Mutating an antibody Fv against a winged helix-turn-helix protein

The target is a winged helix-turn-helix domain-containing protein from Gammaproteobacteria: MTEPLPTSAKAQRERLFAYLLAHHQINTADCRSKLDILHPPARVLELRRQGHRIYTHWETIDTGKAKHRIGRYVLFSEGGE

The starting binder is an antibody Fv: VH: QVQLVQSGAEVKKPGSSVKVSCKASGGTSKYSFVSWVRQAPGQGLEWMGWIFSRFGYTNYAQKFQGRVIITADESSNTAYMELNSLKSEDTAVYYCAKLTFYTTRIGGGLKSRFDEIWGQGTMVTVSS VL: DIVLTQTPLSLPVSLGDQASISCRSSQSLLGSNGINLLHWYLQKPGQSPKLLIYKVSNRASGVPDRFSGSGSGTDFTLKISRVEAEDLGVYFCSQLDYLLIVTFGAGTKLELK

Modelled complex:
């Protein structure tokens, strides 16, 4: 049985943060399909403002019909700070 | 070296509440969370919930939703688990565990790892 | 919720034996990035659980190389190449989903014959 995911910005940020922590990265397509986040860049910006070190890497996805450029977000949790 | 020290054993009556503390000594990574897990005598492990103390994000197991409250005091590096409306089947050892996730860039790739440290456990006995 | 089924529930061994413990998930744990968040713990009598293996095959700090983990998707295995007395206790598998919701297997007691 599948319950709908909460839609608030706070709930979306919490899902995105948990995913990034566990998997260290996610692209925008997965943000939409796995986490039900319609506007991933807005959520990422909000997480950055909270002090999270999230880097955007651009990648090309070949769907078989076309190539698309999408963002991939990476959370860094240690390093030279 | 992080250590987790939990509050002492408690004996409670049915219908009451218990609040167990979990104090971390050392280590304050912002990418860590405290998870609470219980173990009834002779039984397996049962996850209750977690908190990211820096940000106040919580998540609770469905079984405990509405009865458990997990909080944290970042200034004292202490997390708390409160379980309300206690029943005899809540008799268990209650553990806190601190999980810390690490992701960094090494050379041309990403490296990830995590550490997990457990507290010593707190026995909570619920009897009439 | 994801259910983890461990087999066997009890595993009697002699010291020096190879031991193998299975954990099967009711749903695939494989993420789109190839990661399975499947972990193994040892709980010795009277002690807290301790992490042994994280993400299927990575040994935690201080864990001897006689412990190894393998598997993907729904089927996972912990192996001990030569059992020592300090390895006795109850082994649990666990998983974290993409929201960090946690489940545990029922445990496998590794004990002397």
């Amino acid at each position: 049985m599948t319950e709908p995911l909460p839609t608030s910005a706070k709930a979306q940020r919490e899902r995105l943060f948990a995913y990034l922590l566990a998997h260290h990265q996610i692209n925008t397509a997965d943000c939409r399909s796995k986490l039900d986040i319609l506007h991933p860049p807005a959520r990422v910006l909000e997480l950055r403002r909270q002090g999270h070190r999230i880097y955007t890497h651009w990648e090309t996805i070949d769907t078989g019909k076309a190539k698309h450029r999408i963002g991939r977000y990476v959370l860094f949790s240690e390093g030279g700070e | 070296q992080v250590q987790l020290v939990q509050s002492g054993a408690e004996v409670k009556k049915p219908g009451s509440s218990v609040k167990v503390s979990c104090k971390a000594s050392g280590g304050t990574s912002k990418y860590s969370f405290v998870s609470w897990v219980r173990q009834a005598p002779g039984q397996g492990l049962e996850w209750m919930g977690w908190i990211f103390s820096r940000f106040g994000y919580t998540n609770y197991a469905q079984k405990f939703q509405g009865r458990v409250i997990i909080t944290a005091d970042e200034s004292s590096n202490t997390a708390y688990m409160e379980l309300n409306s206690l029943k005899s089947e809540d008799t268990a050892v209650y553990y806190c565990a601190k999980l810390t996730f690490y992701t960094t860039r090494i050379g041309g790739g990403l490296k990830s790892r995590f550490d997990e440290i457990w507290g010593q456990g707190t026995m909570v006995t619920v009897s009439s | 919720d994801i259910v983890l089924t461990q087999t066997p529930l009890s595993l009697p061994v002699s010291l020096g034996d190879q031991a193998s413990i299975s954990c099967r998930s009711s749903q695939s744990l494989l993420g789109s990035n190839g990661i399975n968040l499947l972990h193994w713990y040892l709980q010795k009598p009277g002690q807290s659980p301790k992490l042994l293996i994280y993400k299927v095959s990575n040994r935690a700090s201080g864990v001897p190389d006689r412990f190894s983990g393998s598997g993907s998707g729904t089927d996972f295995t912990l192996k001990i190449s030569r059992v020592e007395a300090e390895d006795l206790g109850v082994y649990f598998c666990s998983q974290l989903d993409y929201l960090l919701i946690v489940t545990f297997g029922a445990g496998t007691k590794l004990e002397l014959k």

Binder residues carry H: for the heavy chain or L: for the light chain, and target residues have no prefix. Numbering is sequential along each chain. All structures and binding effects here are predicted by a model, and none is an experimental result.

The site centres on a helix bearing F17, A18, Y19, L21 and A22. In the starting design, which is the first baseline, CDR-H1 and CDR-H2 cover F17, L21 and nearby H52. CDR-H3 reaches H24, the strand from V74 to F76, and S77. The light chain meets the helix and extends to D30.

The first variant combines H:Y102K and H:T103R. H:Y102 grazes S77 and E78, while H:T103 rests on H24 and hydrogen-bonds to S77 through its backbone. The variant ranks lower. No reliable pose emerges, so contacts cannot show whether one or both of the long, positive side chains are responsible.

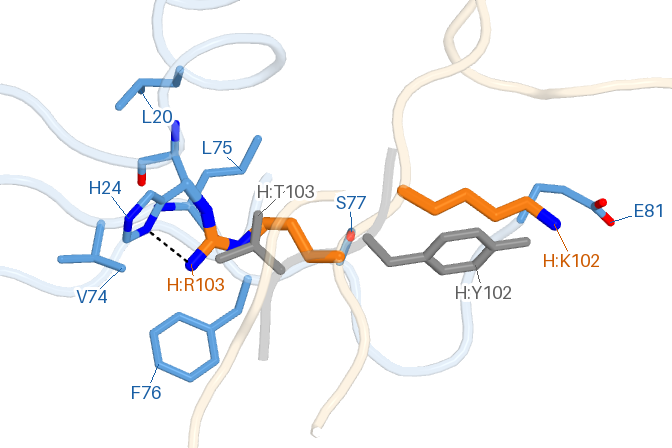
H:T103R and H:Y102K near H24, F76 and S77, with old side chains gray, new ones orange and target residues blue. Here and below, any dashes link polar atoms that lie close in one sampled model; only those that persist from model to model count as bonds in the text.

H:F52E puts glutamate in place of a CDR-H2 ring lying against F17 and L21. It ranks far lower, and the binder cannot be placed with confidence. The likely cost is burying a charge against two hydrophobic side chains.

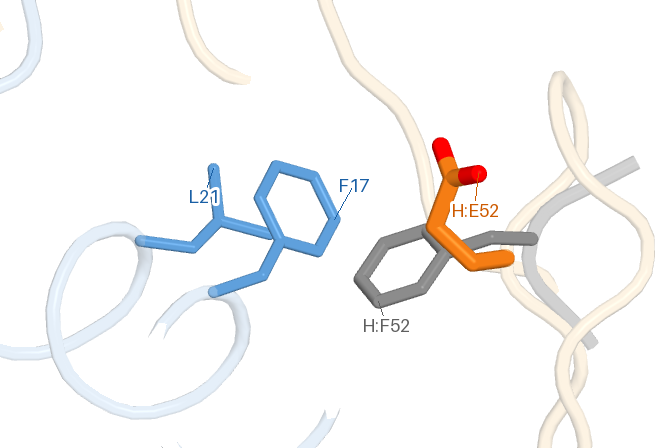
H:F52E, laid onto the baseline pose, with F17 and L21.

Next come H:Y31L, H:Y57F and L:L100T. H:Y31 touches F17, L21, H52, L75 and S77, and hydrogen-bonds to H52 and the R53 backbone. H:Y57 touches E14 and F17 and hydrogen-bonds to Q50, while L:L100 sits on A18. This combination ranks far lower, without a dependable pose. Both tyrosine hydroxyls are removed, but no mutation can be singled out.

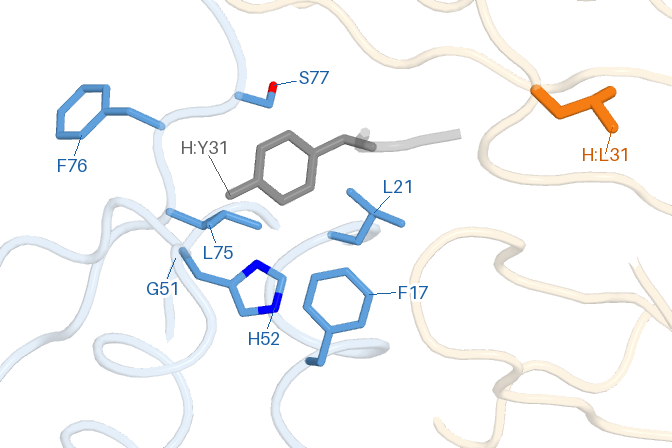
H:Y31L, laid onto the baseline pose, with F17, L21, H52 and S77.

H:Y31I changes only that tyrosine between F17, L21 and H52. The result again ranks far lower, with the pose uncertain. Hydrophobicity alone seems insufficient here, since isoleucine lacks the reach, flat ring and hydroxyl of tyrosine.

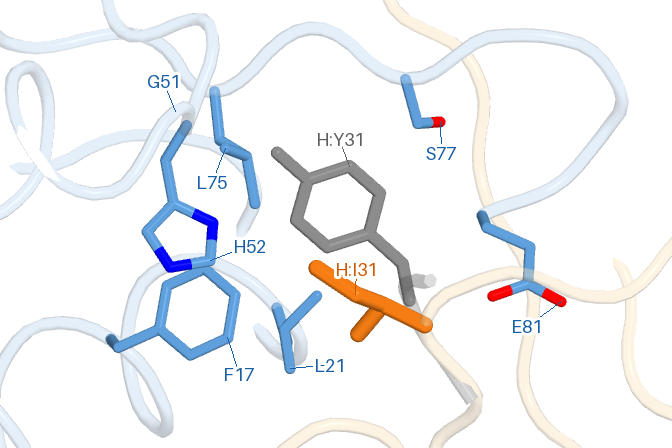
H:Y31I among F17, L21, H52 and S77.

H:F52L returns to the phenylalanine on F17 and L21. This variant ranks higher and becomes the baseline. Leucine keeps both contacts. Elsewhere H:F33 gains A18, H:T103 gains F76 and L:Y98 gains K34, while H:Y31 loses L75 and H:Y57 loses F17 and its bond to Q50. A smaller side chain that, unlike glutamate, stays nonpolar may let the surrounding loops settle more favorably.

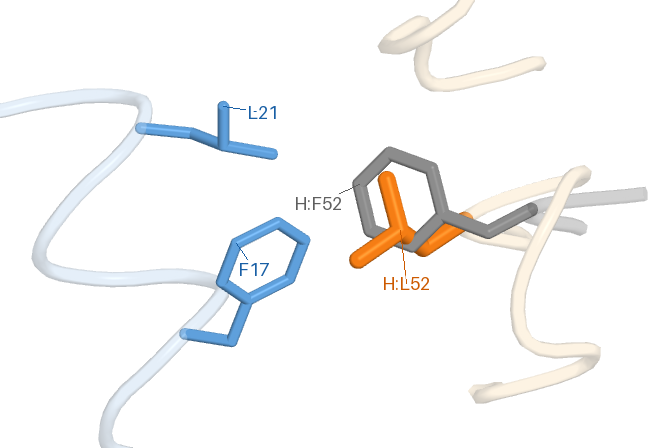
H:F52L beside F17 and L21.

In CDR-H1, H:G27Y alters a glycine with no lasting contact, and H:F33S replaces a ring covering A18 and L21. The pair ranks lower. The tyrosine reaches G80 and hydrogen-bonds to the E81 backbone, but serine makes no stable contact, and L:L99 and L:L100 lose R15 and A22, respectively. Touching the target's tail probably does not repay the packing lost on the helix.

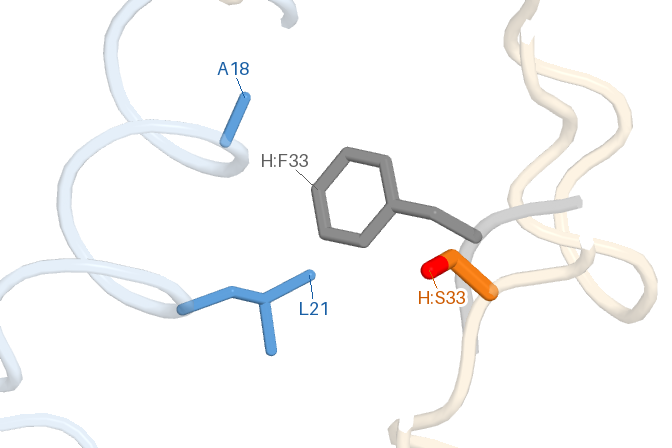
H:F33S with A18 and L21.

H:Y57F and L:Y98L replace two tyrosines, the first against E14 and the second against Y19 and K34. Together they rank lower. Both replacements keep those partners, and H:S112 even adds a hydrogen bond to H24, so the contacts do not explain the drop.

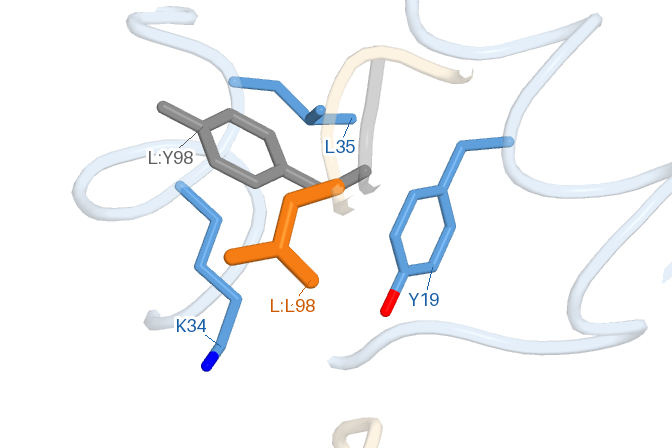
L:Y98L with Y19, K34 and L35.

H:F33Y adds a hydroxyl to the ring on A18 and L21, while H:Y102F removes one from the ring now lying on G79 and G80. The ranking is lower. H:Y33 keeps L21 and hydrogen-bonds to the A18 backbone, H:F102 keeps its neighbours and L:L37 gains A22, but H:L52 loses L21. The added hydroxyl may disturb the hydrophobic cluster, though its effect is not isolated.

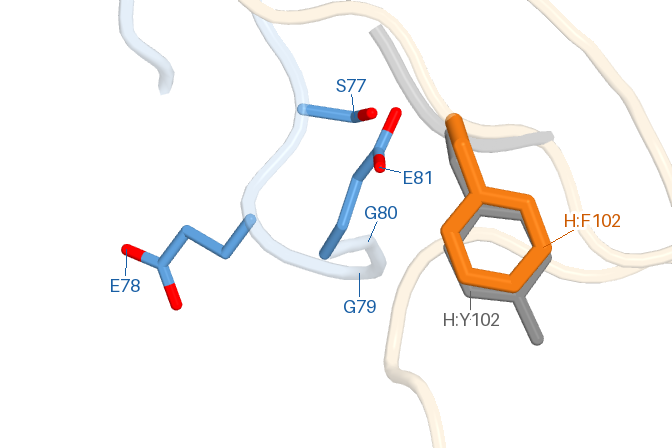
H:Y102F alongside target residues S77 to E81.

H:Y102R changes the tyrosine on G79 and G80 by itself. It ranks lower, although arginine forms a salt bridge with E78. An ion pair near a chain end may gain little over contact with water, perhaps too little to make up for the ring.

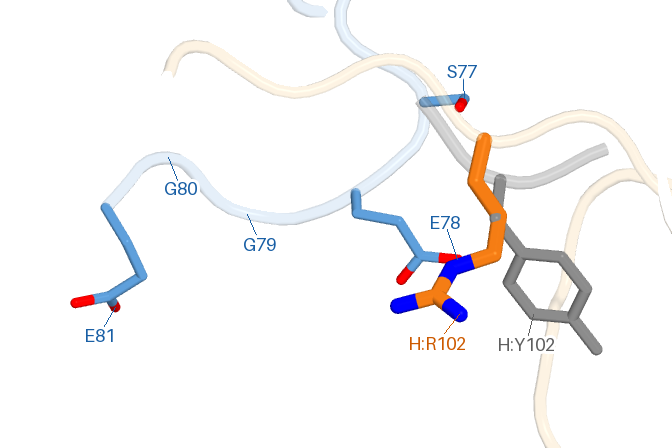
H:Y102R with E78, G79 and G80.

H:F114I alters a CDR-H3 residue that has no persistent target contact. The ranking is essentially unchanged, and the baseline stays. Isoleucine also remains off the target, which probably explains the tolerance.

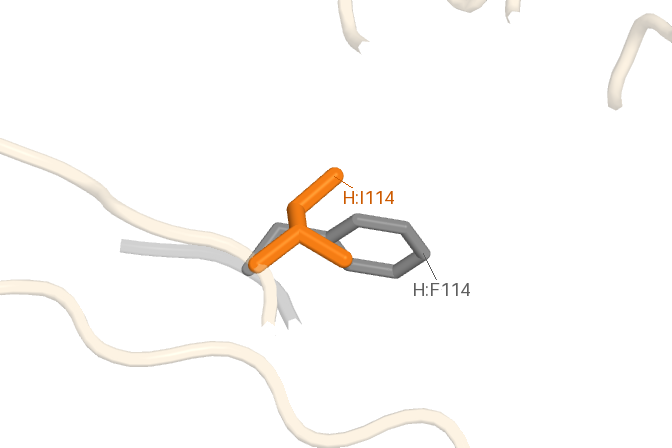
H:F114I, with no target residue near enough to draw.

H:T103L replaces a threonine that hydrogen-bonds to H24, touches F76 and bonds to S77 through its backbone. The variant ranks about level and is not kept. Leucine lies against H24 and F76 and preserves the backbone-to-backbone bond with S77. Its packing may offset the other hydrogen bonds it gives up.

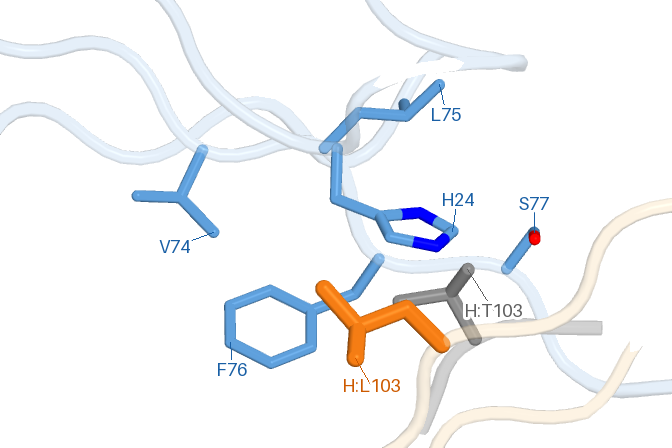
H:T103L with H24, F76 and S77.

The next variant carries H:T104P, H:L110Q and L:L100P. H:T104 skims F76 to G79, H:L110 rests on H24 and F76, and L:L100 covers A18 and A22. It ranks lower, and the binder shifts on the target. H:P104 only brushes H24 and S77, H:Q110 disengages, and L:P100 moves to L5 and R15. H:Y57 regains F17 and Q50, but H:Y31 loses H52 and S77. The prolines may reshape the loops, and glutamine may suit F76 poorly.

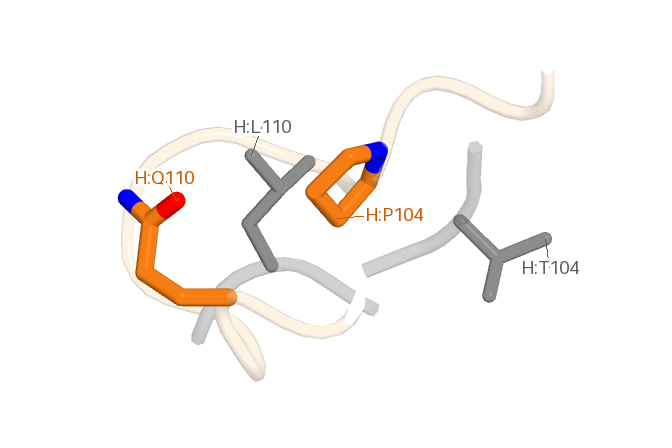
H:T104P and H:L110Q, with the old binder laid onto the new pose and no target residue near enough to draw.

H:T104S trims the same threonine beside F76 to G79, and L:V102I enlarges a CDR-L3 residue with no regular target contact. This pair ranks higher, and both join H:F52L in the baseline. Serine just grazes F76, isoleucine stays off the target, and L:I35 gains contact with H23. Direct contacts explain little, so the benefit may come through loop conformation.

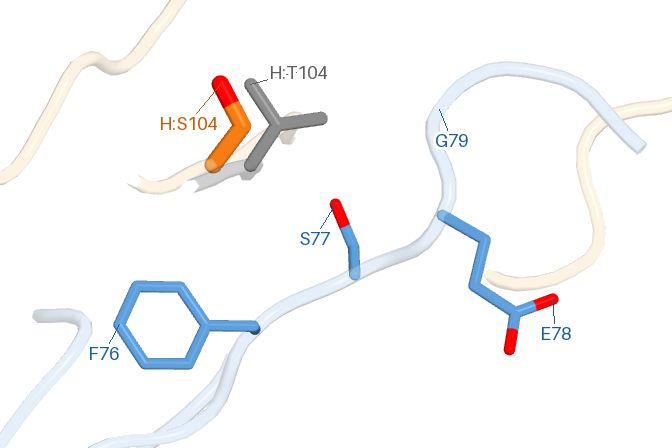
H:T104S near F76, S77, E78 and G79.

L:G31D adds a side chain at a CDR-L1 position with no steady partner. It ranks about the same and is left behind. Aspartate touches and hydrogen-bonds to H23, but L:N33 and L:I35 lose their own contacts with that histidine, apparently an even trade.

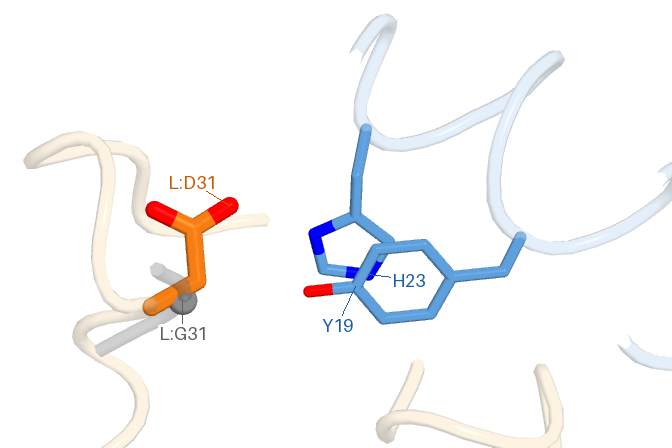
L:G31D with Y19 and H23.

H:L110I, L:L96M and L:Y98E arrive together. H:L110 now touches V74 and F76, L:L96 has no consistent contact, and L:Y98 lies against Y19 and K34. The variant ranks higher, and all three enter the baseline. H:I110 adds H24, and L:M96 lightly meets A22 and H23. L:E98 keeps both neighbours while forming a hydrogen bond to Y19 and a salt bridge with K34, and L:N33 gains a bond to the Q25 backbone. Glutamate offers polar pairing that the earlier leucine could not, a plausible reason for the gain, but the credit belongs to the set.

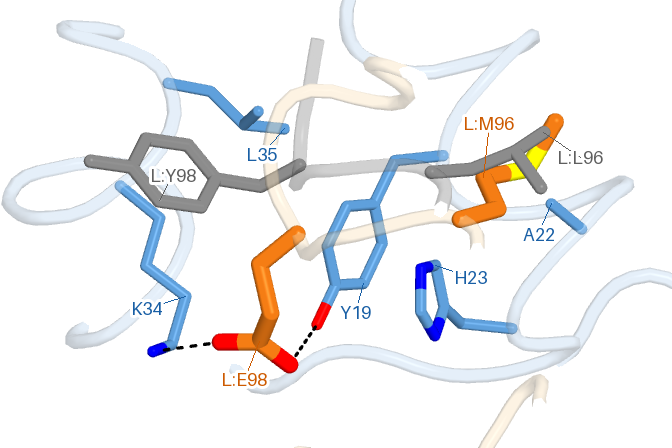
L:Y98E and L:L96M with Y19, A22, H23 and K34.

H:K30R, H:R105L and L:I35L change a lysine grazing G80 and E81, an arginine on F76, and an isoleucine on H23 and H24. This set ranks lower. H:R30 loses the faint contact with the tail, while both leucines keep their predecessors' partners, leaving the cause unclear.

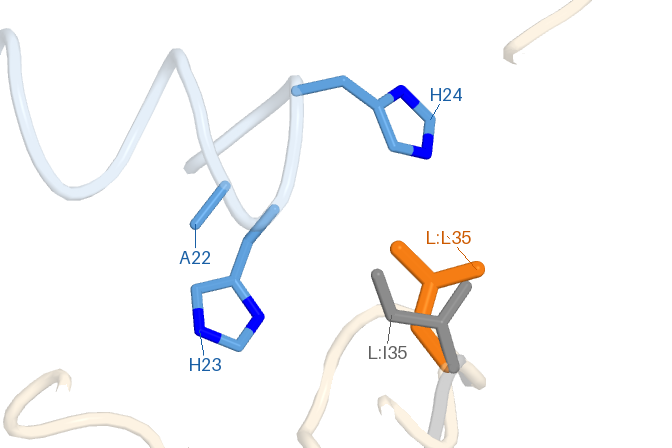
L:I35L with A22, H23 and H24.

H:Y31R, H:R105S and L:I35V replace the tyrosine among F17, L21, H52 and S77, the arginine on F76, and the isoleucine on H23 and H24. The variant ranks lower. H:R31 retains only L21, H:S105 still meets F76, L:V35 scarcely reaches H24, and H:F101 loses its backbone bond to S77. Given the result for H:Y31I, losing the tyrosine is a likely contributor.

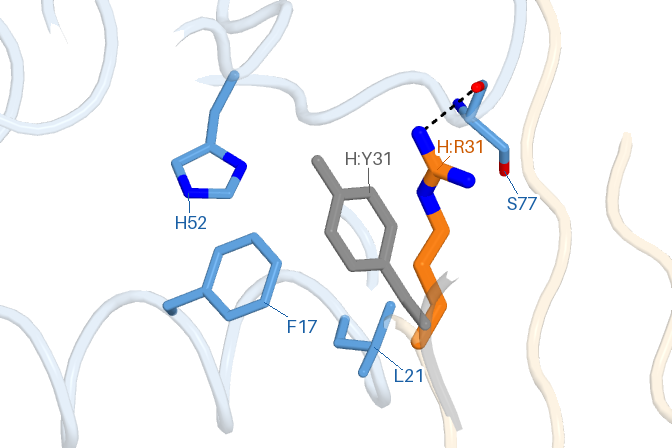
H:Y31R with F17, L21, H52 and S77.

The best design carries H:F52L, H:T104S, H:L110I, L:L96M, L:Y98E and L:V102I. It ranks far higher than the start, and its interface is predicted with moderate confidence.

Its sequence is: VH: QVQLVQSGAEVKKPGSSVKVSCKASGGTSKYSFVSWVRQAPGQGLEWMGWILSRFGYTNYAQKFQGRVIITADESSNTAYMELNSLKSEDTAVYYCAKLTFYTSRIGGGIKSRFDEIWGQGTMVTVSS VL: DIVLTQTPLSLPVSLGDQASISCRSSQSLLGSNGINLLHWYLQKPGQSPKLLIYKVSNRASGVPDRFSGSGSGTDFTLKISRVEAEDLGVYFCSQMDELLIITFGAGTKLELK

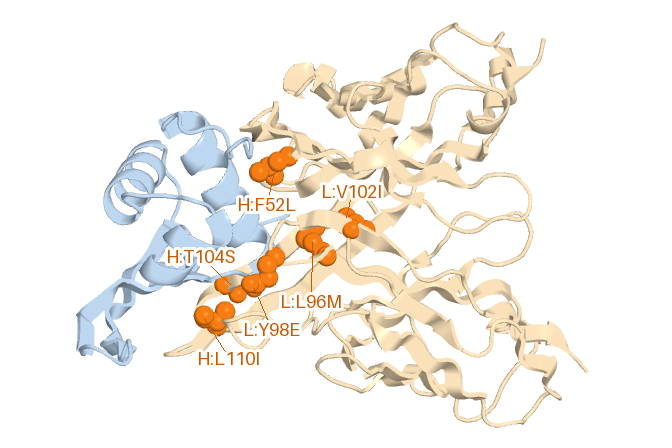
The final complex, with the target pale blue, the binder pale orange and side chains that differ from the start as orange spheres.

Against this target, the predictions favor hydrophobic cover over F17, A18, L21 and A22, supplied by H:Y31, H:F33, H:L52 and H:F101. Single mutations give the clearest support for tyrosine at H:31, which also hydrogen-bonds to H52, and for leucine at H:52. Around F76 and S77, the favored designs keep backbone hydrogen bonds from CDR-H3 and accept threonine or leucine at H:103. Support for isoleucine at H:110, serine at H:104 and glutamate at L:98, facing Y19 and K34, comes only from combinations.

The predictions disfavor an acid at H:52, loss of the H:31 tyrosine and arginine at H:102, as well as the tested combinations that alter H:F33 or put prolines in the CDR3 loops. A new hydrogen bond or salt bridge does not by itself raise the ranking, and the favored design adds its polar contacts while keeping the helix covered.